# Nanobody variants against a HicA family toxin

The target is a type II toxin-antitoxin system HicA family toxin from Actinomycetes.

Target sequence: MRRNDLLKRLRKIASEKGLTFELVEGGNHTKVRIGGRTLIVPRHTEINEMTARGILKDAEKESSESDD

Starting nanobody, numbered sequentially along the chain: EVQLQASGGGLVQAGGSLRLSCAASGRGFRSRGYAWFRQAPGKEREFVTAIGPRGGRTSYTDSVKGRFTISRDNAKNTVYLEMNSLKPEDTAVYYCATGNLIGVGGAYEPDDWEYWGQGTQVTVSS

Modelled complex:
């Protein structure tokens, strides 16, 4: 999966959940902040499909609610 | 704010076992990710293992796979590192860390983590 396509899908997930979306570039990876919580996305132009699928699954499970 | 307290370190012979504990205070224990890092003398702090929010996915650095197990007890707000088949190269100060991570995949650098405990010394003699 292309990195830009992964980021576009992550932005859509955040929007559907009513959460903020922010990118913070680091040295070896990008921090994607959804609702103030962080996912790590590789900086490679092409992202391994299993890696991309895992990142998307984590984002889909994200909740704005505290569990306490 | 979160406070973390690591304990359980000690001196052990090669081939031995130890279990480290990281007690967490503050709210949101289940919603946070946790990691163990270690730092040997003269070296930079390196990633060992992490466990995701709500008892989620685990990851391990290659040199500890099959020997170390991370776990969490949400009722006790505590994270564990079970270390088996210890080697002298495992000698280090072990630190636990936490952060507001949606997932722990790729979070291998210290700056990916927000709060840190005091370290606990593990010494493995040959």
């Amino acid at each position: 999966m292309r990195r830009n396509d992964l980021l576009k899908r992550l932005r859509k997930i955040a929007s559907e959940k009513g959460l903020t979306f922010e990118l913070v570039e680091g040295g070896n990876h990008t921090k994607v902040r959804i609702g103030g919580r962080t996912l790590i996305v590789p900086r490679h132009t092409e992202i391994n499909e299993m890696t991309a699928r895992g990142i998307l699954k984590d984002a889909e499970k994200e909740s704005s609610e505290s569990d306490d | 704010e979160v406070q973390l307290q690591a304990s359980g370190g000690g001196l052990v012979q090669a081939g031995g076992s130890l279990r480290l504990s990281c007690a967490a205070s503050g709210r949101g224990f289940r919603s946070r990710g946790y990691a163990w890092f270690r730092q040997a003398p003269g070296k930079e702090r390196e990633f060992v293992t992490a466990i995701g929010p709500r008892g989620g996915r685990t990851s391990y650095t290659d040199s500890v796979k099959g020997r170390f197990t991370i776990s969490r007890d949400n009722a006790k707000n505590t994270v564990y590192l079970e270390m088996n088949s210890l080697k002298p190269e495992d000698t280090a100060v072990y630190y636990c860390a936490t952060g507001n991570l949606i997932g722990v995949g790729g979070a291998y650098e210290p700056d990916d983590w927000e709060y840190w405990g005091q370290g606990t010394q593990v010494t493995v003699s040959s």

All structures here are computed models, and the binding outcomes drawn from them are predictions, not measurements.

## 1. P53Y/G106M/A107M

Mutant P53Y/G106M/A107M is predicted to bind less well than the reference, the best design so far, which here is the starting nanobody. Binder P53 in CDR2 only grazes target R37, while G106 and A107 in CDR3 brush target I40. Larger side chains might fill such gaps, but the variant cannot be placed reliably, so its contacts offer no explanation.

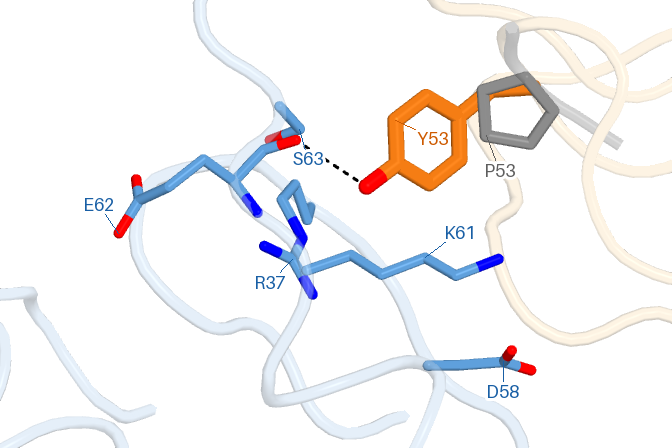
P53Y near target R37, D58 and E62, with the old side chain gray, the new one orange and target residues blue. Here and below, any dashes link polar atoms that lie close in one sampled model; only those that persist from model to model count as bonds in the text.

## 2. P53E/G106A

The P53E/G106A form is predicted to grip the target less tightly. Glutamate could in principle pair with target R37, and alanine adds just a methyl beside target I40. However, losing proline also frees the CDR2 backbone, and without a dependable pose we cannot say which replacement is costly.

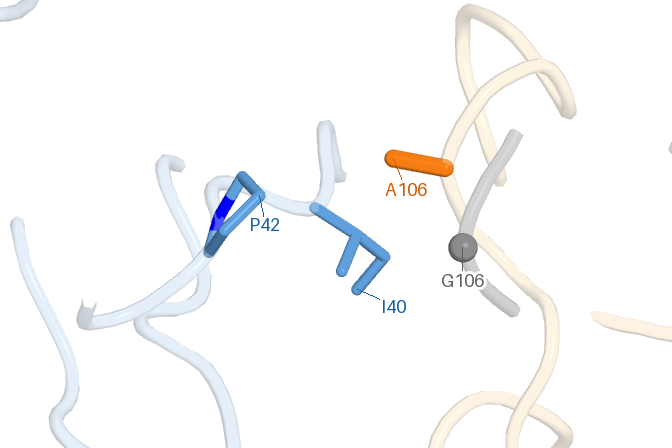
G106A beside target I40 and P42.

## 3. A107K/D111I

Consider A107K/D111I: its computed affinity is lower than the reference's. Lysine puts a charge where alanine skims the hydrophobic target I40, and isoleucine removes an acid at a position that makes a backbone hydrogen bond to target K31. Both seem poor chemical matches, though the modeled complex is too uncertain to confirm it.

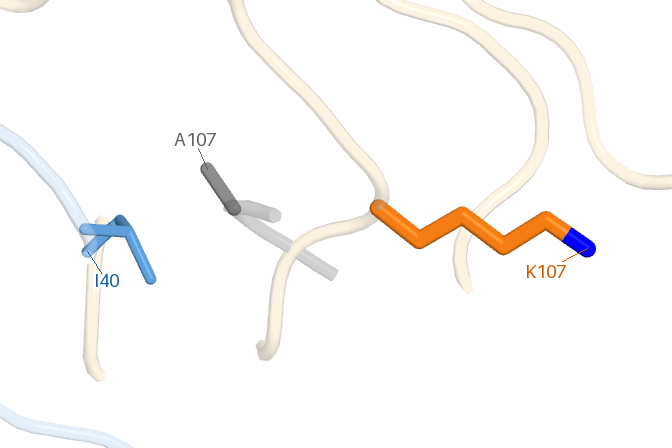
A107K and target I40, with the variant laid onto the earlier design's pose.

## 4. G28I/S31F

For G28I/S31F, predicted binding is lower. In CDR1, G28 lies loosely against target D67 and D68, and S31 makes a backbone hydrogen bond to target R37. Greasy side chains may be unwelcome among these charges, but no clear binding mode emerges.

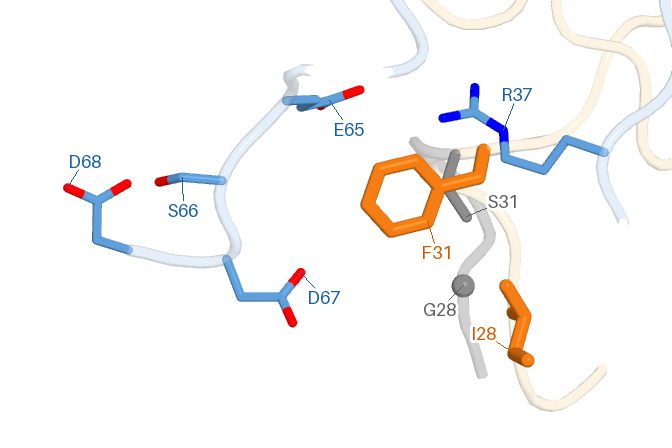
S31F and G28I near target R37, D67 and D68.

## 5. R27K/P53S

With R27K/P53S, the binder is expected to bind less tightly. Lysine keeps the CDR1 charge at the edge of target D68, while serine replaces the proline near target R37. The new contacts are unresolved. This variant shares the loss of P53 with variants 1 and 2, so the proline may help shape CDR2, although it is never replaced alone.

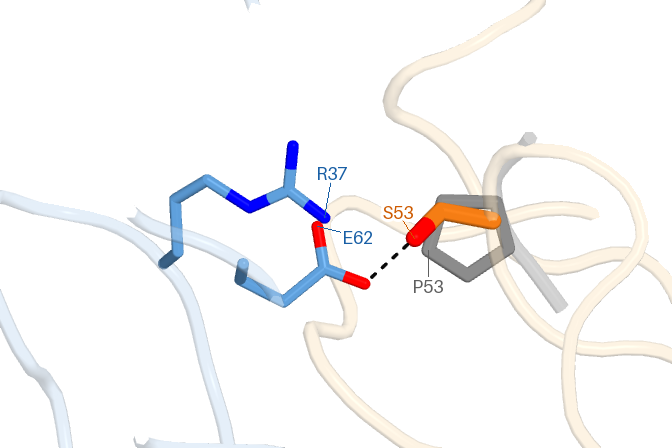
P53S near target R37 and E62.

## 6. R30S/D111E

For the R30S/D111E variant, we'd expect weaker binding than the reference's. Serine removes a CDR1 positive charge in glancing contact with target D67, and glutamate lengthens the acid near target K31. Weaker attraction to the target's acidic tail is a possible cause, but there is no trustworthy pose to check it against.

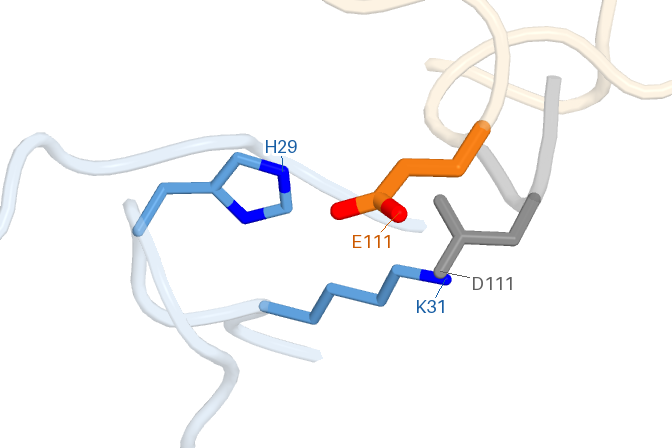
D111E near target H29 and K31.

## 7. S31G/D112Y

Mutant S31G/D112Y shows diminished binding in the prediction. Glycine could keep the backbone hydrogen bond from position 31 to target R37, though it makes the loop more flexible. Tyrosine displaces the CDR3 aspartate that hydrogen-bonds to target H29. Either could hurt, and the model does not settle on an arrangement.

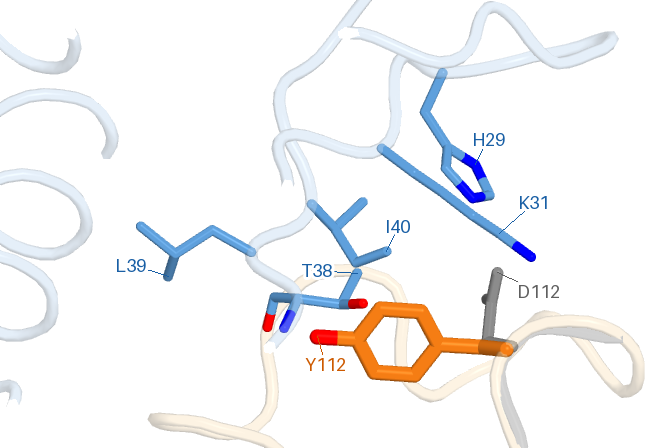
D112Y near target H29, K31 and I40, with the variant laid onto the earlier design's pose.

## 8. S31R/L101F

The S31R/L101F form is predicted to grip the target more tightly, and it becomes the reference. Binder R31 keeps the backbone hydrogen bond to target R37, adds one to target D67 and packs against both, at the price of bringing its positive charge close to R37.

In CDR3, F101 retains leucine's backbone bond to target R37 and its packing on target T38, and now also reaches target I40. A broad ring plausibly covers this strand surface better than leucine does. Both replacements add contacts, so the credit cannot be divided.

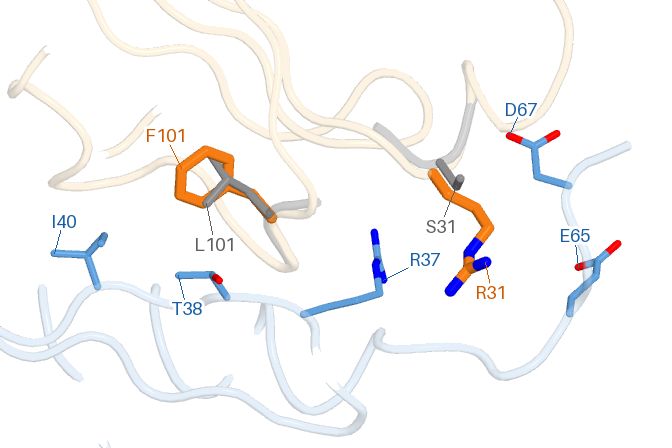
S31R and L101F with target R37, T38, I40 and D67.

## 9. R30S/G106Y

Consider R30S/G106Y: predicted affinity falls below the reference's. Where glycine hardly meets target H29 and I40, Y106 packs against target I40, P42 and T51 and hydrogen-bonds to T51. Meanwhile, serine gives up R30's packing on target D67. That loss may outweigh the gains, or the tyrosine may carry a cost that its contacts do not reveal.

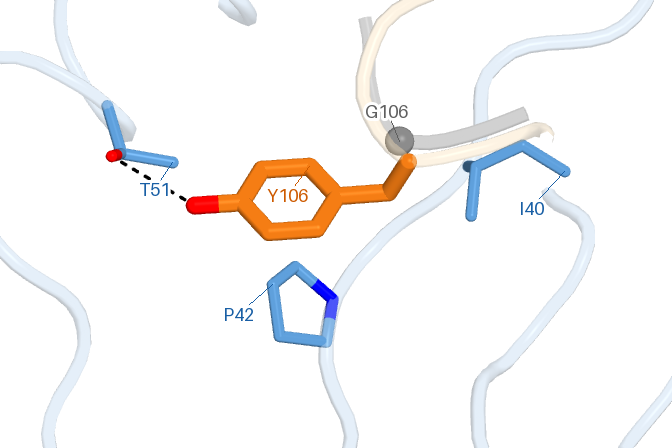
G106Y with target I40, P42 and T51.

## 10. I102S/G103D

For I102S/G103D, computed binding is far lower, and the pose becomes uncertain. Binder I102 nestles among target I34, R37, T38, L39, D58 and E62, between the strands and the helix, while its backbone pairs with T38. Serine is too small and polar to reproduce that packing. Aspartate at 103 also puts an acid where glycine lightly touches target T38, L39 and D58. Lost hydrophobic packing and repulsion from D58 could both contribute.

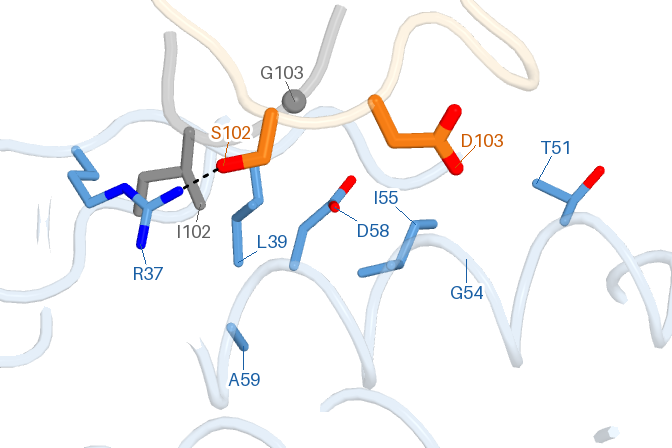
I102S and G103D near target R37, L39, I55 and D58.

## 11. R54Y/R57I/F101I

With R54Y/R57I/F101I, the binder is expected to bind far less tightly. In CDR2, R57 forms a salt bridge with target D58, packs on target G54 and hydrogen-bonds to its backbone, while R54 skirts target E65 and D67. The variant strips both positive charges from this acidic face, along with the ring lying on target T38 and I40. No convincing complex results, so the losses cannot be weighed separately.

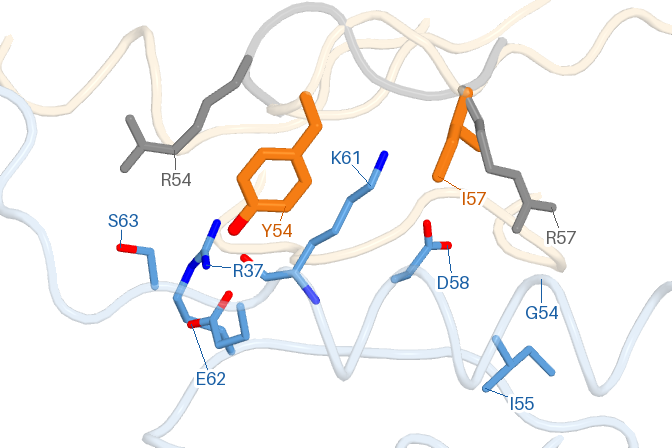
R54Y and R57I near target R37, G54, D58 and E62, with the variant laid onto the earlier design's pose.

## 12. R31H/D111E

For the R31H/D111E variant, we'd expect binding to be weaker than the reference's. Binder H31 keeps the backbone bond to target R37, hydrogen-bonds to the backbone of target D67 and packs on D67 and D68, but no longer packs on R37. Binder E111, like the aspartate, scarcely reaches target K31.

The like-charge pairing with R37 disappears, and binder R54 gains a salt bridge to target E65, so the contacts do not readily explain the decline. Arginine's length and charge may suit the acidic tail better.

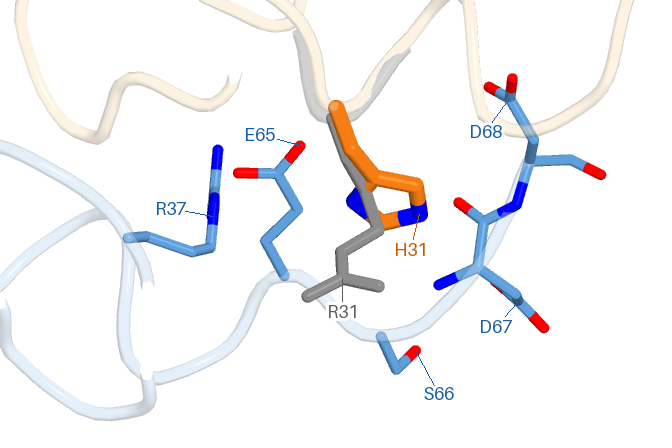
R31H with target R37, D67 and D68.

## 13. G28R/R30N

Mutant G28R/R30N has its predicted binding roughly preserved, and the reference stays. Binder R28 hydrogen-bonds to target S66 and packs on target D68, where glycine has no lasting contact, while N30 loses arginine's packing on target D67. In effect the positive charge moves along CDR1, and gain and loss may cancel.

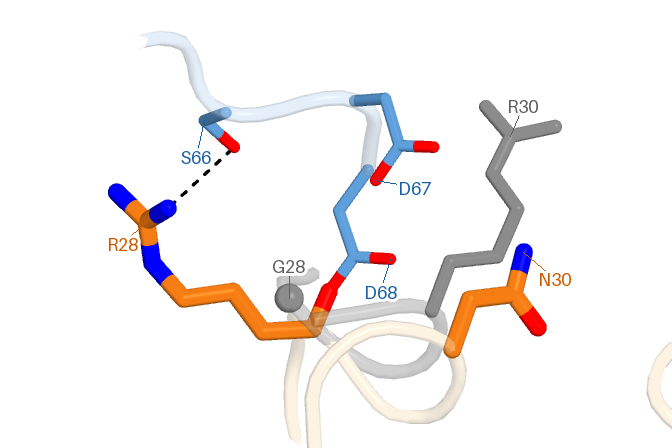
G28R and R30N near target S66, D67 and D68.

## 14. R30S/F101L/G105E

The R30S/F101L/G105E form is predicted to hold the target less tightly. Binder L101 keeps the contacts with target R37 and T38 but falls short of I40, and S30 only grazes target D67. Binder E105 packs on target T51, where glycine merely brushed I40, but forms no salt bridge. The result fits a benefit from F101, although R30S appears in other weaker variants too.

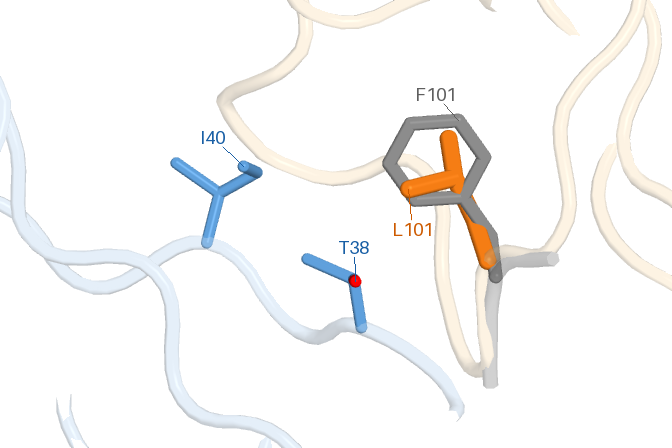
F101L with target T38 and I40.

## 15. N100Y/F101H

Consider N100Y/F101H: its predicted affinity is sharply lowered. In CDR3, N100 packs on target R37 and pairs its backbone with target T38, and F101 covers T38 and I40. Tyrosine may crowd this close pairing, and histidine offers I40 a smaller, more polar ring. Both are inferences, since the variant has no well-defined pose.

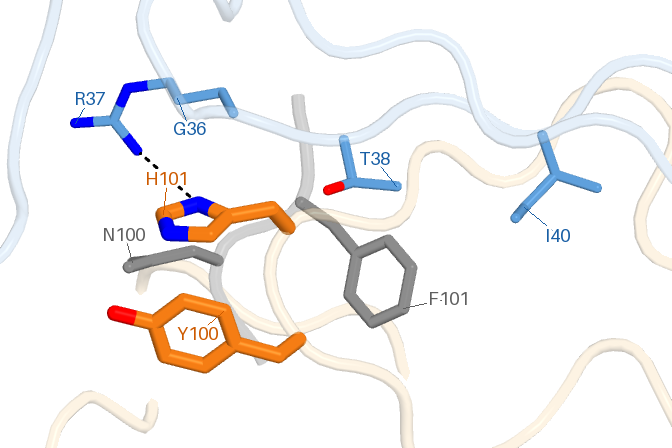
F101H and N100Y near target G36, R37, T38 and I40.

## 16. G106A/Y108D

For G106A/Y108D, predicted binding is higher, and this variant becomes the reference. Binder A106 packs on target I40 and P42, where glycine makes only passing contact. Binder D108 just touches target H29, whereas the tyrosine has no steady partner. Nearby, binder A107 now packs on I40 and binder E109 and D112 on H29, although D112 loses a salt bridge to target K31.

This part of CDR3 seems to settle closer to the target, and either replacement could be responsible. G106A also appears in the weaker variant 2, so its value may depend on the accompanying changes.

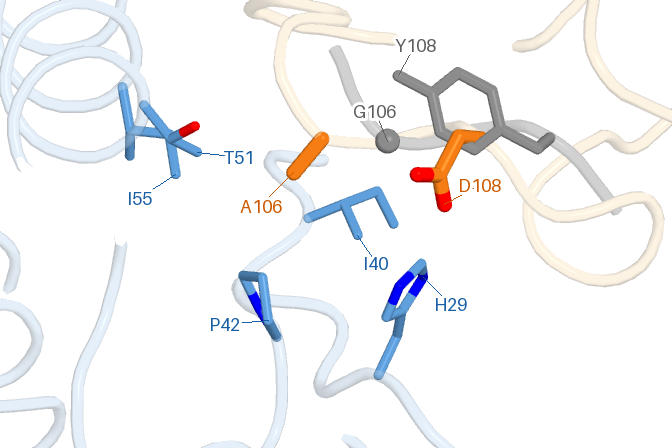
G106A and Y108D with target H29, I40 and P42.

## 17. G28S/N100W

With G28S/N100W, the binder is expected to bind much less tightly. Binder W100 keeps the backbone pairing with target T38 but loses asparagine's hydrogen bond to target R37. Binder S28 loses the backbone bond that glycine makes to target D68 in the current reference. Together with variant 15, this suggests that position 100 prefers a compact polar residue, though neither variant tests it alone.

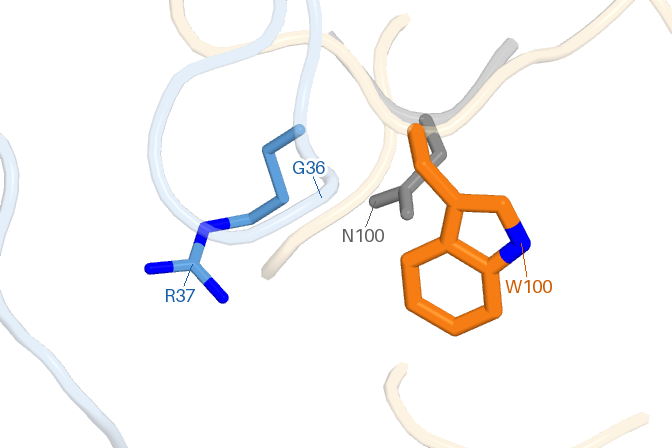
N100W near target G36 and R37.

## 18. G55D/D111E/E114D

For the G55D/D111E/E114D variant, we'd expect stronger binding than the reference's, and all three replacements are carried forward. Where D111 hardly touches target K31, E111 makes a backbone hydrogen bond to it and also bonds to the backbone of target G27 and N28, plausibly helped by its longer side chain. Binder D114 forms a salt bridge with K31 that the glutamate did not. Position 55 in CDR2 has no steady contact before or after.

The new CDR3 bonds are the likeliest explanation. Still, D111E is also in the weaker variants 6 and 12, and in 12 it makes no such bonds, so context seems to matter.

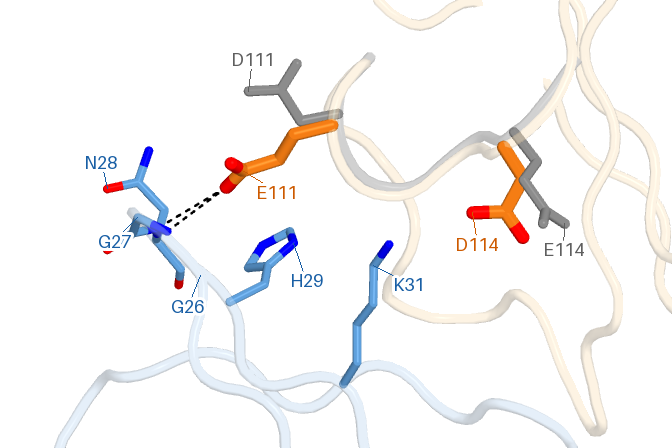
D111E and E114D with target G27, N28 and K31.

## 19. G28D/R30K/F101D

Mutant G28D/R30K/F101D shows greatly diminished binding in the prediction. Binder D101 loses the ring's packing on target T38 and I40 and the backbone bond to R37. It instead packs on R37, pairs its backbone with T38 and sits close to the like-charged target E62. Binder D28 loses the bond to target D68, and K30 loses arginine's faint contact with target D67.

Binder I102 gains packing on target I40 and G103 pairs with T38, while binder R31 and N100 lose their hydrogen bonds to R37. CDR3 appears to slip along the target strand, and the new contacts apparently do not compensate.

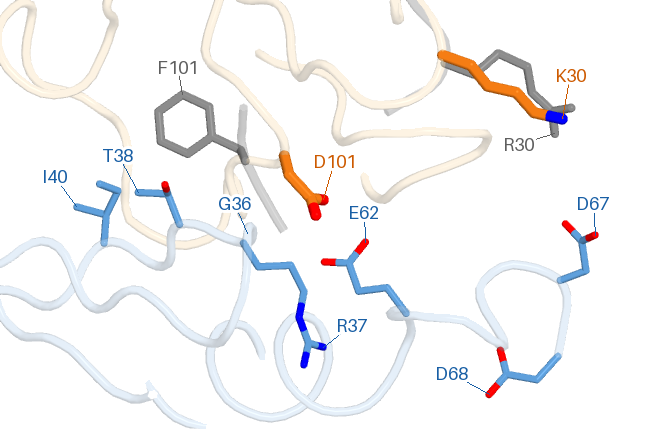
F101D and R30K near target R37, T38, I40, E62 and D67.

## The final design and what the target wants

The best design overall is variant 18, which carries S31R/G55D/L101F/G106A/Y108D/D111E/E114D. It is predicted to bind far better than the starting nanobody, with moderate confidence in the modeled interface.

Final sequence: EVQLQASGGGLVQAGGSLRLSCAASGRGFRRRGYAWFRQAPGKEREFVTAIGPRDGRTSYTDSVKGRFTISRDNAKNTVYLEMNSLKPEDTAVYYCATGNFIGVGAADEPEDWDYWGQGTQVTVSS

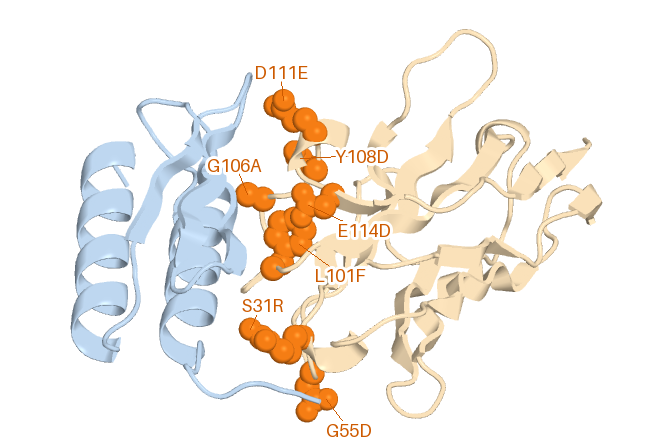
The whole final complex, with the target pale blue, the binder pale orange and the side chains that differ from the start as orange spheres.

Every variant combines replacements, so preferences at single positions remain inferences. The predictions favor a CDR3 that pairs its backbone with target T38. They suggest a compact polar residue at binder 100 to hydrogen-bond with target R37, a hydrophobic ring at 101 to cover T38 and I40, and an aliphatic anchor at 102 among I34, L39 and the helix. Alanines at binder 106 and 107 suit the patch around target I40 and P42.

On either side of that core, the models favor complementary polar groups. Binder acids at 109, 111, 112 and 114 engage the target from G27 to K31. Binder R57 and R54 form salt bridges with target D58 and D67, while R31 lies against target R37 and the backbone of binder G28 bonds to target D68.

The changes to avoid are those seen in the variants predicted to fare worst: large aromatics at binder 100, giving up the phenylalanine at 101 for a polar or charged residue, serine at 102 with an acid beside it, and stripping the arginines from CDR2.